# Side-chain swaps in a nanobody against ribosomal protein bS6

The target was small ribosomal subunit protein bS6 from Actinomycetota: MMIGYEILLMLDPELPDDRQEEIVARVREGIEGSGGSWGAHDVWGRRRLAYEIDHKAEGVYHLLTFDAEPEALAEVSRVLKITDGVMRHLAVKRTEATGPARPLETRVEHRQDSEDQATPVG

The starting nanobody, numbered sequentially along its chain, was: EVQLVESGGGLVQPGGSLRLSCAASDYLSNFIAMGWYRQAPGKGREFVAAIFIFGNIEYADSVKGRFTISRDNSKNTVYLQMNSLRAEDTAVYYCAARRLGSGGRDYWGQGTQVTVSS

This is the structural model for those sequences.
């Protein structure tokens, strides 16, 4: 049964962009390889490219949205826990359909500037 | 439905201070991020500061060292302490938030006016 999920990743800010993309690509491959469908990938703090990136940030946030079976989510979460550069992640069930283009991002073209908790069921 | 209500705006002299509050209708732990944006007349809305679910904080360069964002989880409220205010800080300040589990849906407050004038 396919369920809508989100994963919020906090990646080491020292990771090169291509390593961050590789980590996300592995998540996508795991989801799609298990019969799921990829939704969206949203990067906080990098979408605007207008804010200063000088090691003041404690992490780079990635929001990953997808539909998958619970078992695929569990495997992806397991892999993320042992992936170098993943400082934290949080997986949650999505309670709403993906909305229109993110109004905040569209209306603020500069900066935007993103637990280690049990997966909540919303 | 998430509601965000700002307060604390007003008229202040250059060099003065104000504290803005943003009360949320939901637990702060349900938000990926909460923060502040501002819009001066005739200008685009610009980022000011944000606090993220895991505790990291970001500031716009123009406010670093003068503004401090904080939160009180027991009151579901985020604050912006604004010190050493300047004329260019004059704007409507908006609270904004992104909620976990809603596909990155954004919520906005109504805005509160801050005017820095001699």
């Amino acid at each position: 049964m396919m369920i809508g999920y989100e994963i919020l990743l906090m990646l080491d800010p020292e990771l090169p962009d291509d390593r961050q993309e590789e980590i996300v690509a592995r998540v996508r491959e795991g989801i799609e390889g298990s019969g799921g469908s990829w939704g969206a990938h949203d990067v906080w703090g990098r979408r605007r490219l207008a804010y200063e990136i000088d090691h003041k940030a404690e992490g780079v946030y990635h929001l990953l949205t997808f539909d998958a079976e619970p078992e695929a989510l569990a495997e992806v979460s397991r892999v993320l826990k042992i992936t170098d550069g993943v400082m934290r992640h949080l997986a949650v069930k999505r309670t709403e359909a993906t909305g229109p283009a993110r109004p905040l991002e569209t209306r603020v073209e500069h900066r935007q500037d993103s637990e280690d908790q049990a997966t909540p069921v919303g | 439905e998430v509601q965000l209500v700002e307060s604390g705006g007003g008229l202040v002299q250059p060099g003065g201070s104000l504290r803005l509050s943003c009360a949320a209708s939901d637990y702060l732990s349900n938000f990926i991020a909460m923060g502040w944006y501002r819009q001066a007349p005739g200008k685009g809305r610009e980022f000011v500061a944000a606090i993220f679910i895991f505790g990291n904080i970001e500031y716009a360069d123009s406010v670093k060292g003068r503004f401090t964002i904080s939160r009180d989880n027991s009151k579901n409220t985020v604050y912006l302490q604004m010190n050493s205010l300047r004329a260019e800080d004059t704007a409507v300040y908006y609270c904004a938030a992104r909620r976990l589990g809603s596909g990155g849906r954004d919520y906005w407050g109504q805005g509160t006016q801050v005017t820095v004038s001699s």

Every structure and outcome here reflects how a prediction model saw the interface, and none was measured at the bench.

1. The first variant swapped nanobody I to E at position 32 (CDR1) and L to Y at 100 (CDR3). I32 had rested against target L8, W44 and L63, while L100 grazed target E6 and L90. The modelled interface deteriorated sharply, with no reliable placement of the nanobody. Burying a carboxylate among nonpolar side chains was a plausible cause, though the tyrosine may have contributed.

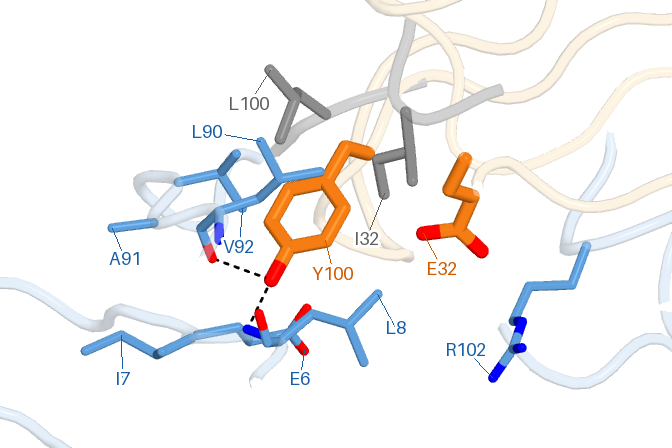
The swaps L to Y at 100 and I to E at 32 near target E6, L8 and L90, with old side chains gray, new ones orange and target residues blue. Dashes in these pictures mark polar contacts in a single prediction; some don't hold up in repeat predictions, and the text doesn't count them.

2. Next came F to W at 54 and N to S at 56, both in CDR2, with S to T at 102. F54 had lain against target L8, M10, Y61, R88 and L90; N56 met target E58 and hydrogen-bonded to Y61; S102 brushed target E6. This variant outperformed the start in silico and became the baseline, carrying all three swaps forward. In a shifted pose, W54 also reached target H89, S56 hydrogen-bonded to target E58, and T102 remained peripheral. The larger indole may have covered the mostly nonpolar patch better, but no swap was isolated.

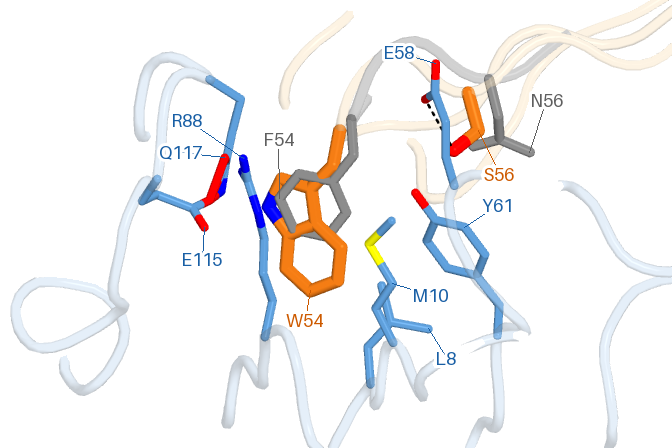
F to W at 54 and N to S at 56, beside target L8, M10, E58, Y61 and R88.

3. This variant combined I to K at 32, W to I at 54 and E to Q at 58. I32 and W54 had covered the patch around target L8, and nanobody E58 leaned on target I53. It underperformed the baseline badly in silico and found no dependable pose. Adding a charge while removing a broad ring probably undermined the nonpolar contact.

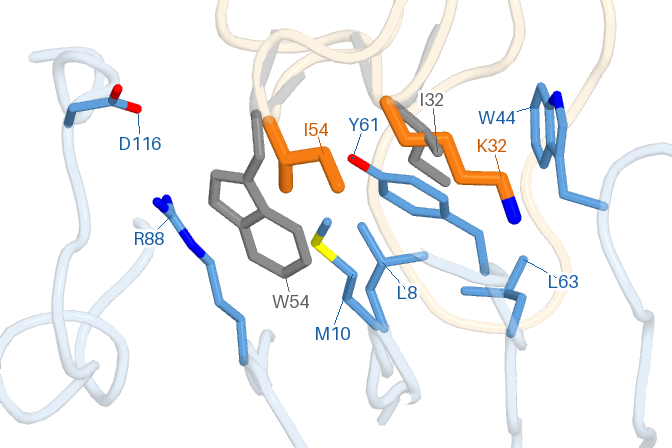
W to I at 54 and I to K at 32, overlaid on the baseline pose near target L8, M10, W44 and Y61.

4. Y to F at 27 was paired with G to L at 101. Y27 had no consistent target contact, whereas the G101 backbone hydrogen-bonded to target E6 and T95. The modelled interface deteriorated severely, leaving the docking uncertain. Glycine allows close approach and unusual backbone angles, which leucine may have prevented.

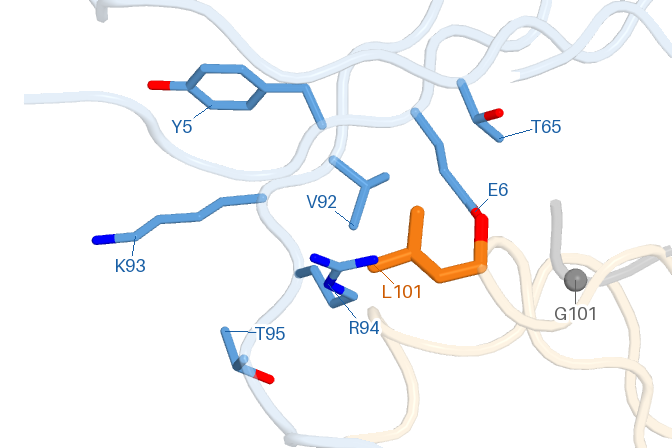
G to L at 101, near target E6, V92, R94 and T95.

5. The swaps were I to M at 32 and I to N at 53. I32 had sat against target L8, W44 and L63, and nanobody I53 skimmed target L8, Y61 and L90. In silico, the variant fell far below the baseline. M32 kept the same partners and N53 met target L8, but the pose moved, and nanobody F47 and S56 lost their packing against target I53 and E58, respectively. A polar amide beside leucine, or a more flexible chain at 32, could have been responsible.

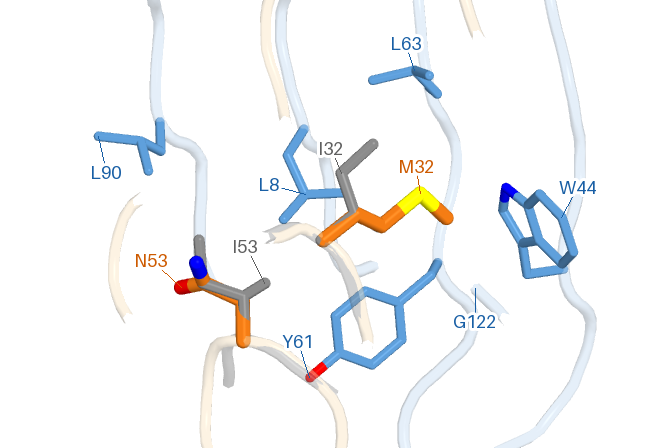
I to M at 32 and I to N at 53 near target L8, W44 and Y61, with the old binder overlaid on the new pose.

6. Here I to W at 57 accompanied G to E at 101. I57 lacked a regular partner, while G101 tied the CDR3 backbone to target E6 and T95. A steep deterioration of the modelled interface followed, and no pose was convincing. Any side chain at 101 might crowd the loop, and this one could also repel target E6.

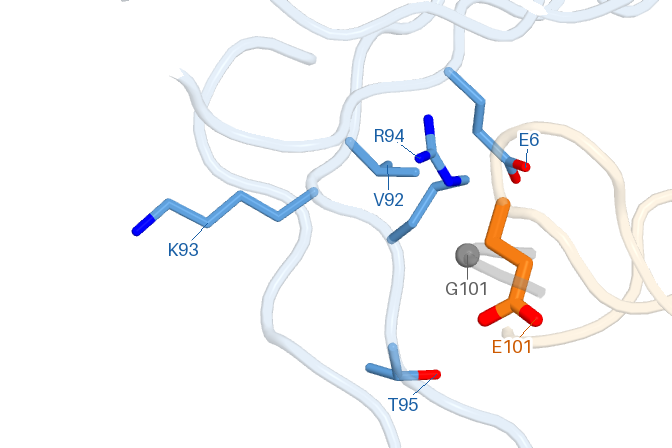
G to E at 101, overlaid on the baseline pose near target E6 and T95.

7. The next variant made S to T at 29, F to S at 52 and G to N at 103. S29 had no lasting contact, F52 lay against target W44 and Y61, and the G103 backbone hydrogen-bonded to target E6. It underperformed heavily in silico and could not be placed with confidence. Losing either the aromatic ring or the glycine's freedom might account for that.

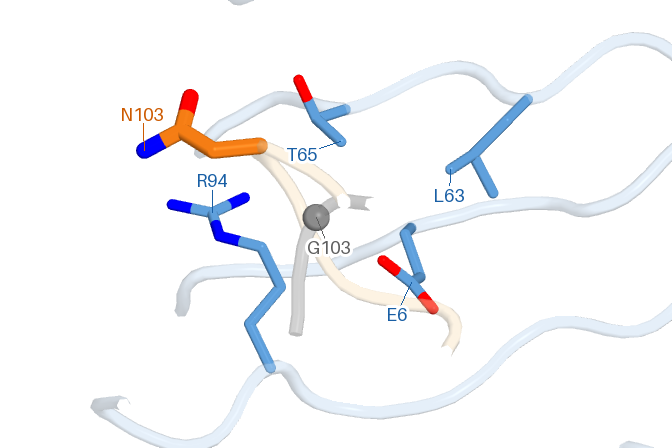
G to N at 103, overlaid on the baseline pose near target E6, L63 and T65.

8. I to E at 32 returned, with G to N at 55 and T to L at 102. I32 had occupied the nonpolar patch, while G55 only brushed target E58 and T102 target E6 and T95. The modelled interface deteriorated greatly, with no settled orientation. The echo of variant 1 suggested that glutamate suited position 32 poorly, though again it had company.

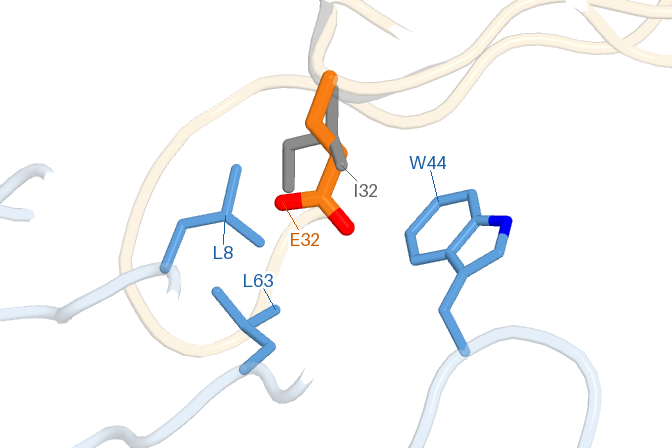
I to E at 32, overlaid on the baseline pose near target L8, W44 and L63.

9. E to W at 58 came with R to L at 98 and R to F at 99. Nanobody E58 had touched target I53, and R99 grazed target E6 and P103. R98 formed a salt bridge with target D42 and lay against W44, though close to the like-charged target R47. This set underperformed by a wide margin in silico, giving no trustworthy complex. Any relief of repulsion was perhaps outweighed by losing the salt bridge or by the added bulk.

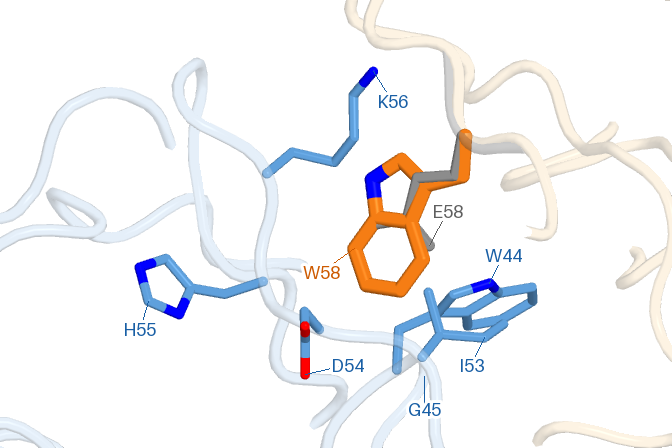
E to W at 58, overlaid on the baseline pose near target I53, D54 and H55.

10. The variant joined F to L at 52 with G to R at 101. F52 had contacted target W44 and Y61, and G101 supplied backbone bonds to target E6 and T95. The modelled interface deteriorated drastically and its geometry became uncertain. Arginine might in principle pair with target E6, but nonpolar, acidic and basic replacements had now all fared alike, suggesting a need for glycine itself. The lost ring at 52 was an equally possible cause.

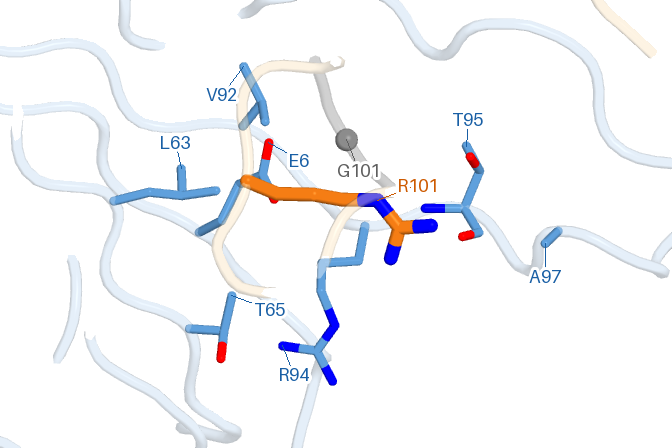
G to R at 101, overlaid on the baseline pose near target E6, R94 and T95.

11. I to V at 32 was tried with R to W at 105. I32 had reached target L8, W44 and L63, whereas R105 made only glancing contact with target A97. The pair strongly underperformed in silico, without a credible pose. Valine may have been too short for the patch, or tryptophan may have disturbed CDR3.

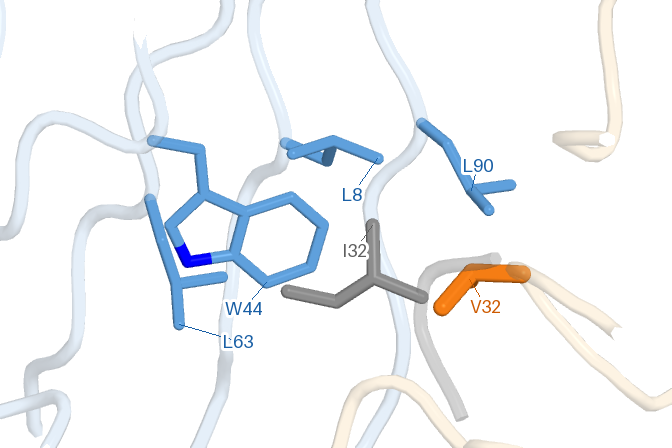
I to V at 32, beside target L8, W44 and L63.

12. This variant carried N to I at 30 and G to W at 103. N30 had skimmed target P103, and the backbone of nanobody G103 bonded to target E6. The modelled interface deteriorated markedly, and docking was unresolved. As with asparagine earlier, a side chain at 103 probably hindered the loop's close approach.

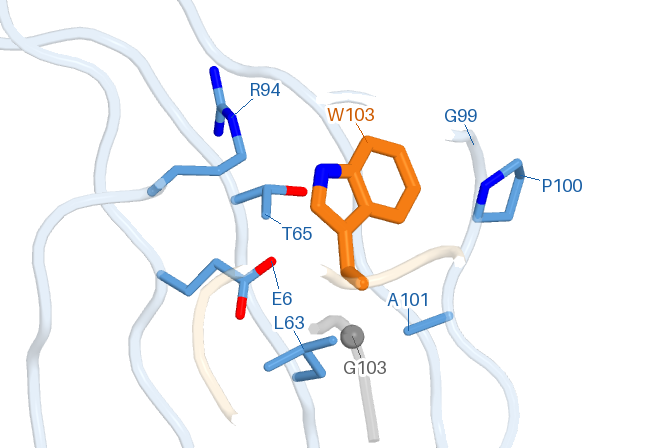
G to W at 103, near target E6, L63, T65 and R94.

13. F to M at 52 went in alongside R to W at 99. F52 had nestled against target W44 and Y61, while R99 lightly met target E6 and P103. In silico the result was a large underperformance, with no well-defined pose. Methionine is nonpolar but lacks a flat face for aromatic neighbours, which may have mattered, as may the new bulk at 99.

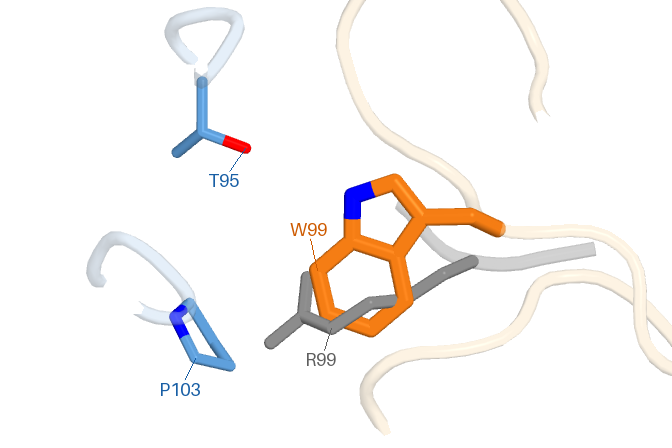
R to W at 99, overlaid on the baseline pose near target T95 and P103.

14. The swaps were F to E at 52, W to Q at 54 and R to F at 99. The two CDR2 rings had spanned the target from W44 and Y61 across to L90, with R99 at the margin. The modelled interface deteriorated profoundly, yielding no reliable arrangement. Polar replacements presumably left that nonpolar surface without a suitable partner.

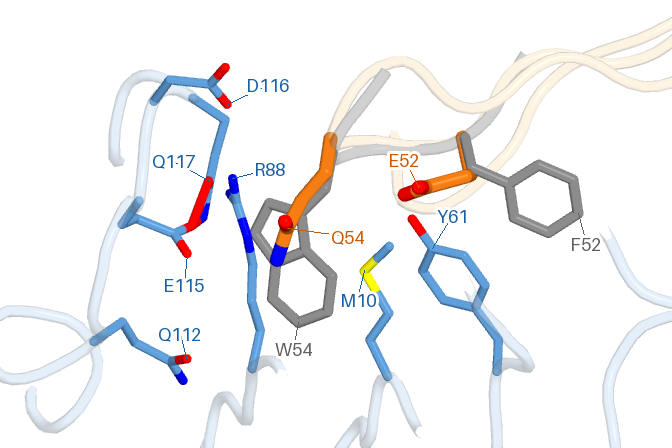
W to Q at 54 and F to E at 52, overlaid on the baseline pose near target M10, Y61 and R88.

15. I to L at 32 was combined with F to S at 52 and G to H at 104. I32 and F52 had shared target W44, and G104 brushed target E6 and L63. The variant underperformed severely in silico, its position on the target unclear. Serine's inability to replace the ring was a likely factor, so this said little about leucine at 32.

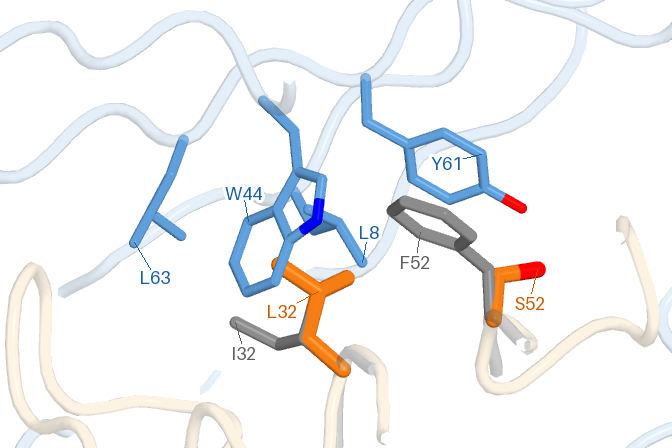
I to L at 32 and F to S at 52, overlaid on the baseline pose near target L8, W44, Y61 and L63.

16. W to F at 54 was paired with I to T at 57. W54 had covered target L8, M10, Y61, R88, H89 and L90, while I57 had no regular partner. The modelled interface deteriorated, though less drastically than in the preceding variants. The pose shifted, F54 no longer reached target H89 or L90, and T57 stayed unengaged. Nanobody F47 and F52 lost their packing against target I53 and W44, respectively, and S56 its hydrogen bond to target E58. The smaller ring may have seated CDR2 less well.

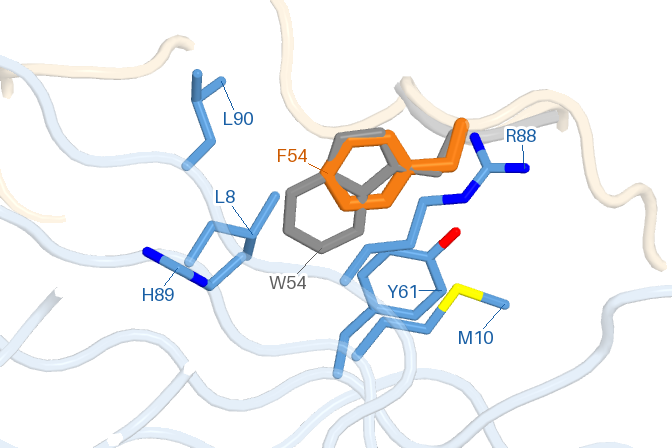
W to F at 54 near target M10, Y61, H89 and L90, with the old binder overlaid on the new pose.

17. This variant made A to N at 33 and D to L at 106. A33 had rested on target W44, and D106 had no persistent contact. It outperformed the baseline by a wide margin in silico, and both swaps were carried forward into a new baseline. N33 only grazed target W44 and L106 target Q117, while the pose shifted and nanobody F47 left target I53. These light contacts did not explain the gain; an indirect effect on loop shape was possible.

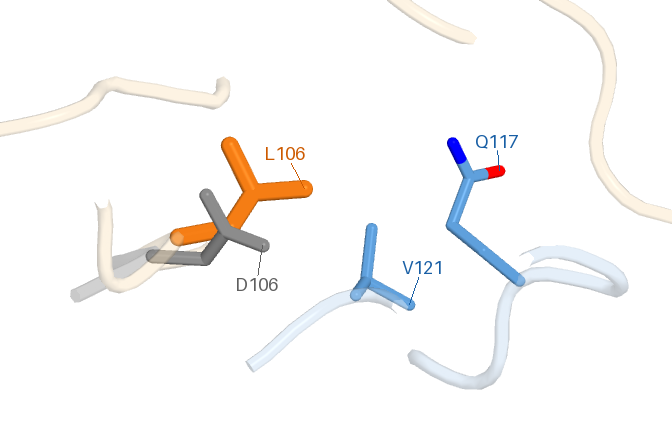
D to L at 106 near target Q117 and V121, with the old binder overlaid on the new pose.

18. W to F at 54 and T to S at 102 restored two starting residues. In the new baseline, W54 had covered its usual patch and made a backbone hydrogen bond to target Y61, while T102 brushed target E6, T95 and E96. The modelled interface deteriorated sharply. F54 kept the packing partners but not that bond, and S102 gained a backbone bond to target E6. As the pose shifted, nanobody F52 traded target W44 for R47, I32 gained target W44, and G55 bonded to the backbone of target A50. Both returns to phenylalanine thus coincided with F52 leaving target W44, hinting that tryptophan helped position CDR2, though neither came alone.

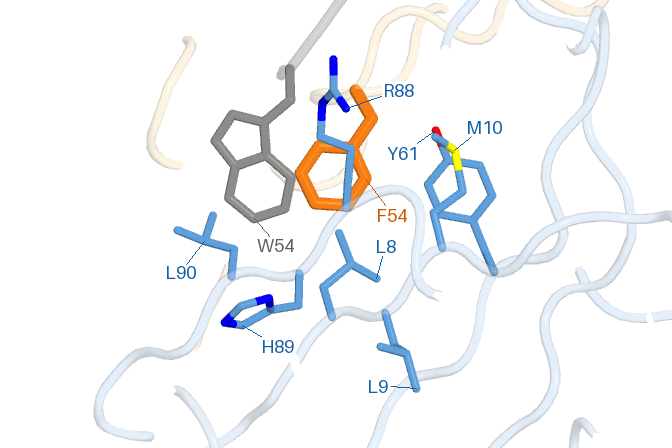
W to F at 54, beside target L8, M10, Y61, R88 and L90.

The best design overall was variant 17, which had a confidently predicted interface and far outperformed the start in silico. It carried N33, W54, S56, T102 and L106: EVQLVESGGGLVQPGGSLRLSCAASDYLSNFINMGWYRQAPGKGREFVAAIFIWGSIEYADSVKGRFTISRDNSKNTVYLQMNSLRAEDTAVYYCAARRLGTGGRLYWGQGTQVTVSS

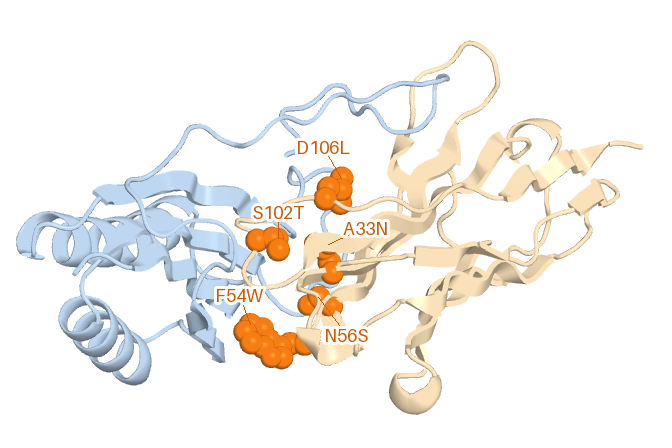
The whole final complex, with the target pale blue, the nanobody pale orange and side chains that differ from the start as orange spheres.

Since swaps always came in groups, the preference at any one position remained an inference. The predictions favored nonpolar cover for the target's strands: nanobody I32 against target L8 and L63, F52 against W44 and Y61, and W54 across L8, M10, Y61 and R88 to L90. They also favored glycine at nanobody 101 and 103, whose backbones bonded to target E6 and, from 101, to T95.

Around that core, the best model placed a small polar S56 beside target E58 and Y61, R98 against target W44 and L100 against target L90. Nanobody D61 and R105 formed salt bridges with target R48 and E96, respectively, and framework R45 and W108 met target E115 and Q117. Asparagine at 33 and leucine at 106 were favored together, for reasons the contacts left unclear. The predictions argued for avoiding replacements of I32, particularly charged ones, along with a non-aromatic residue at 52, anything smaller than tryptophan at 54, and side chains at 101 or 103.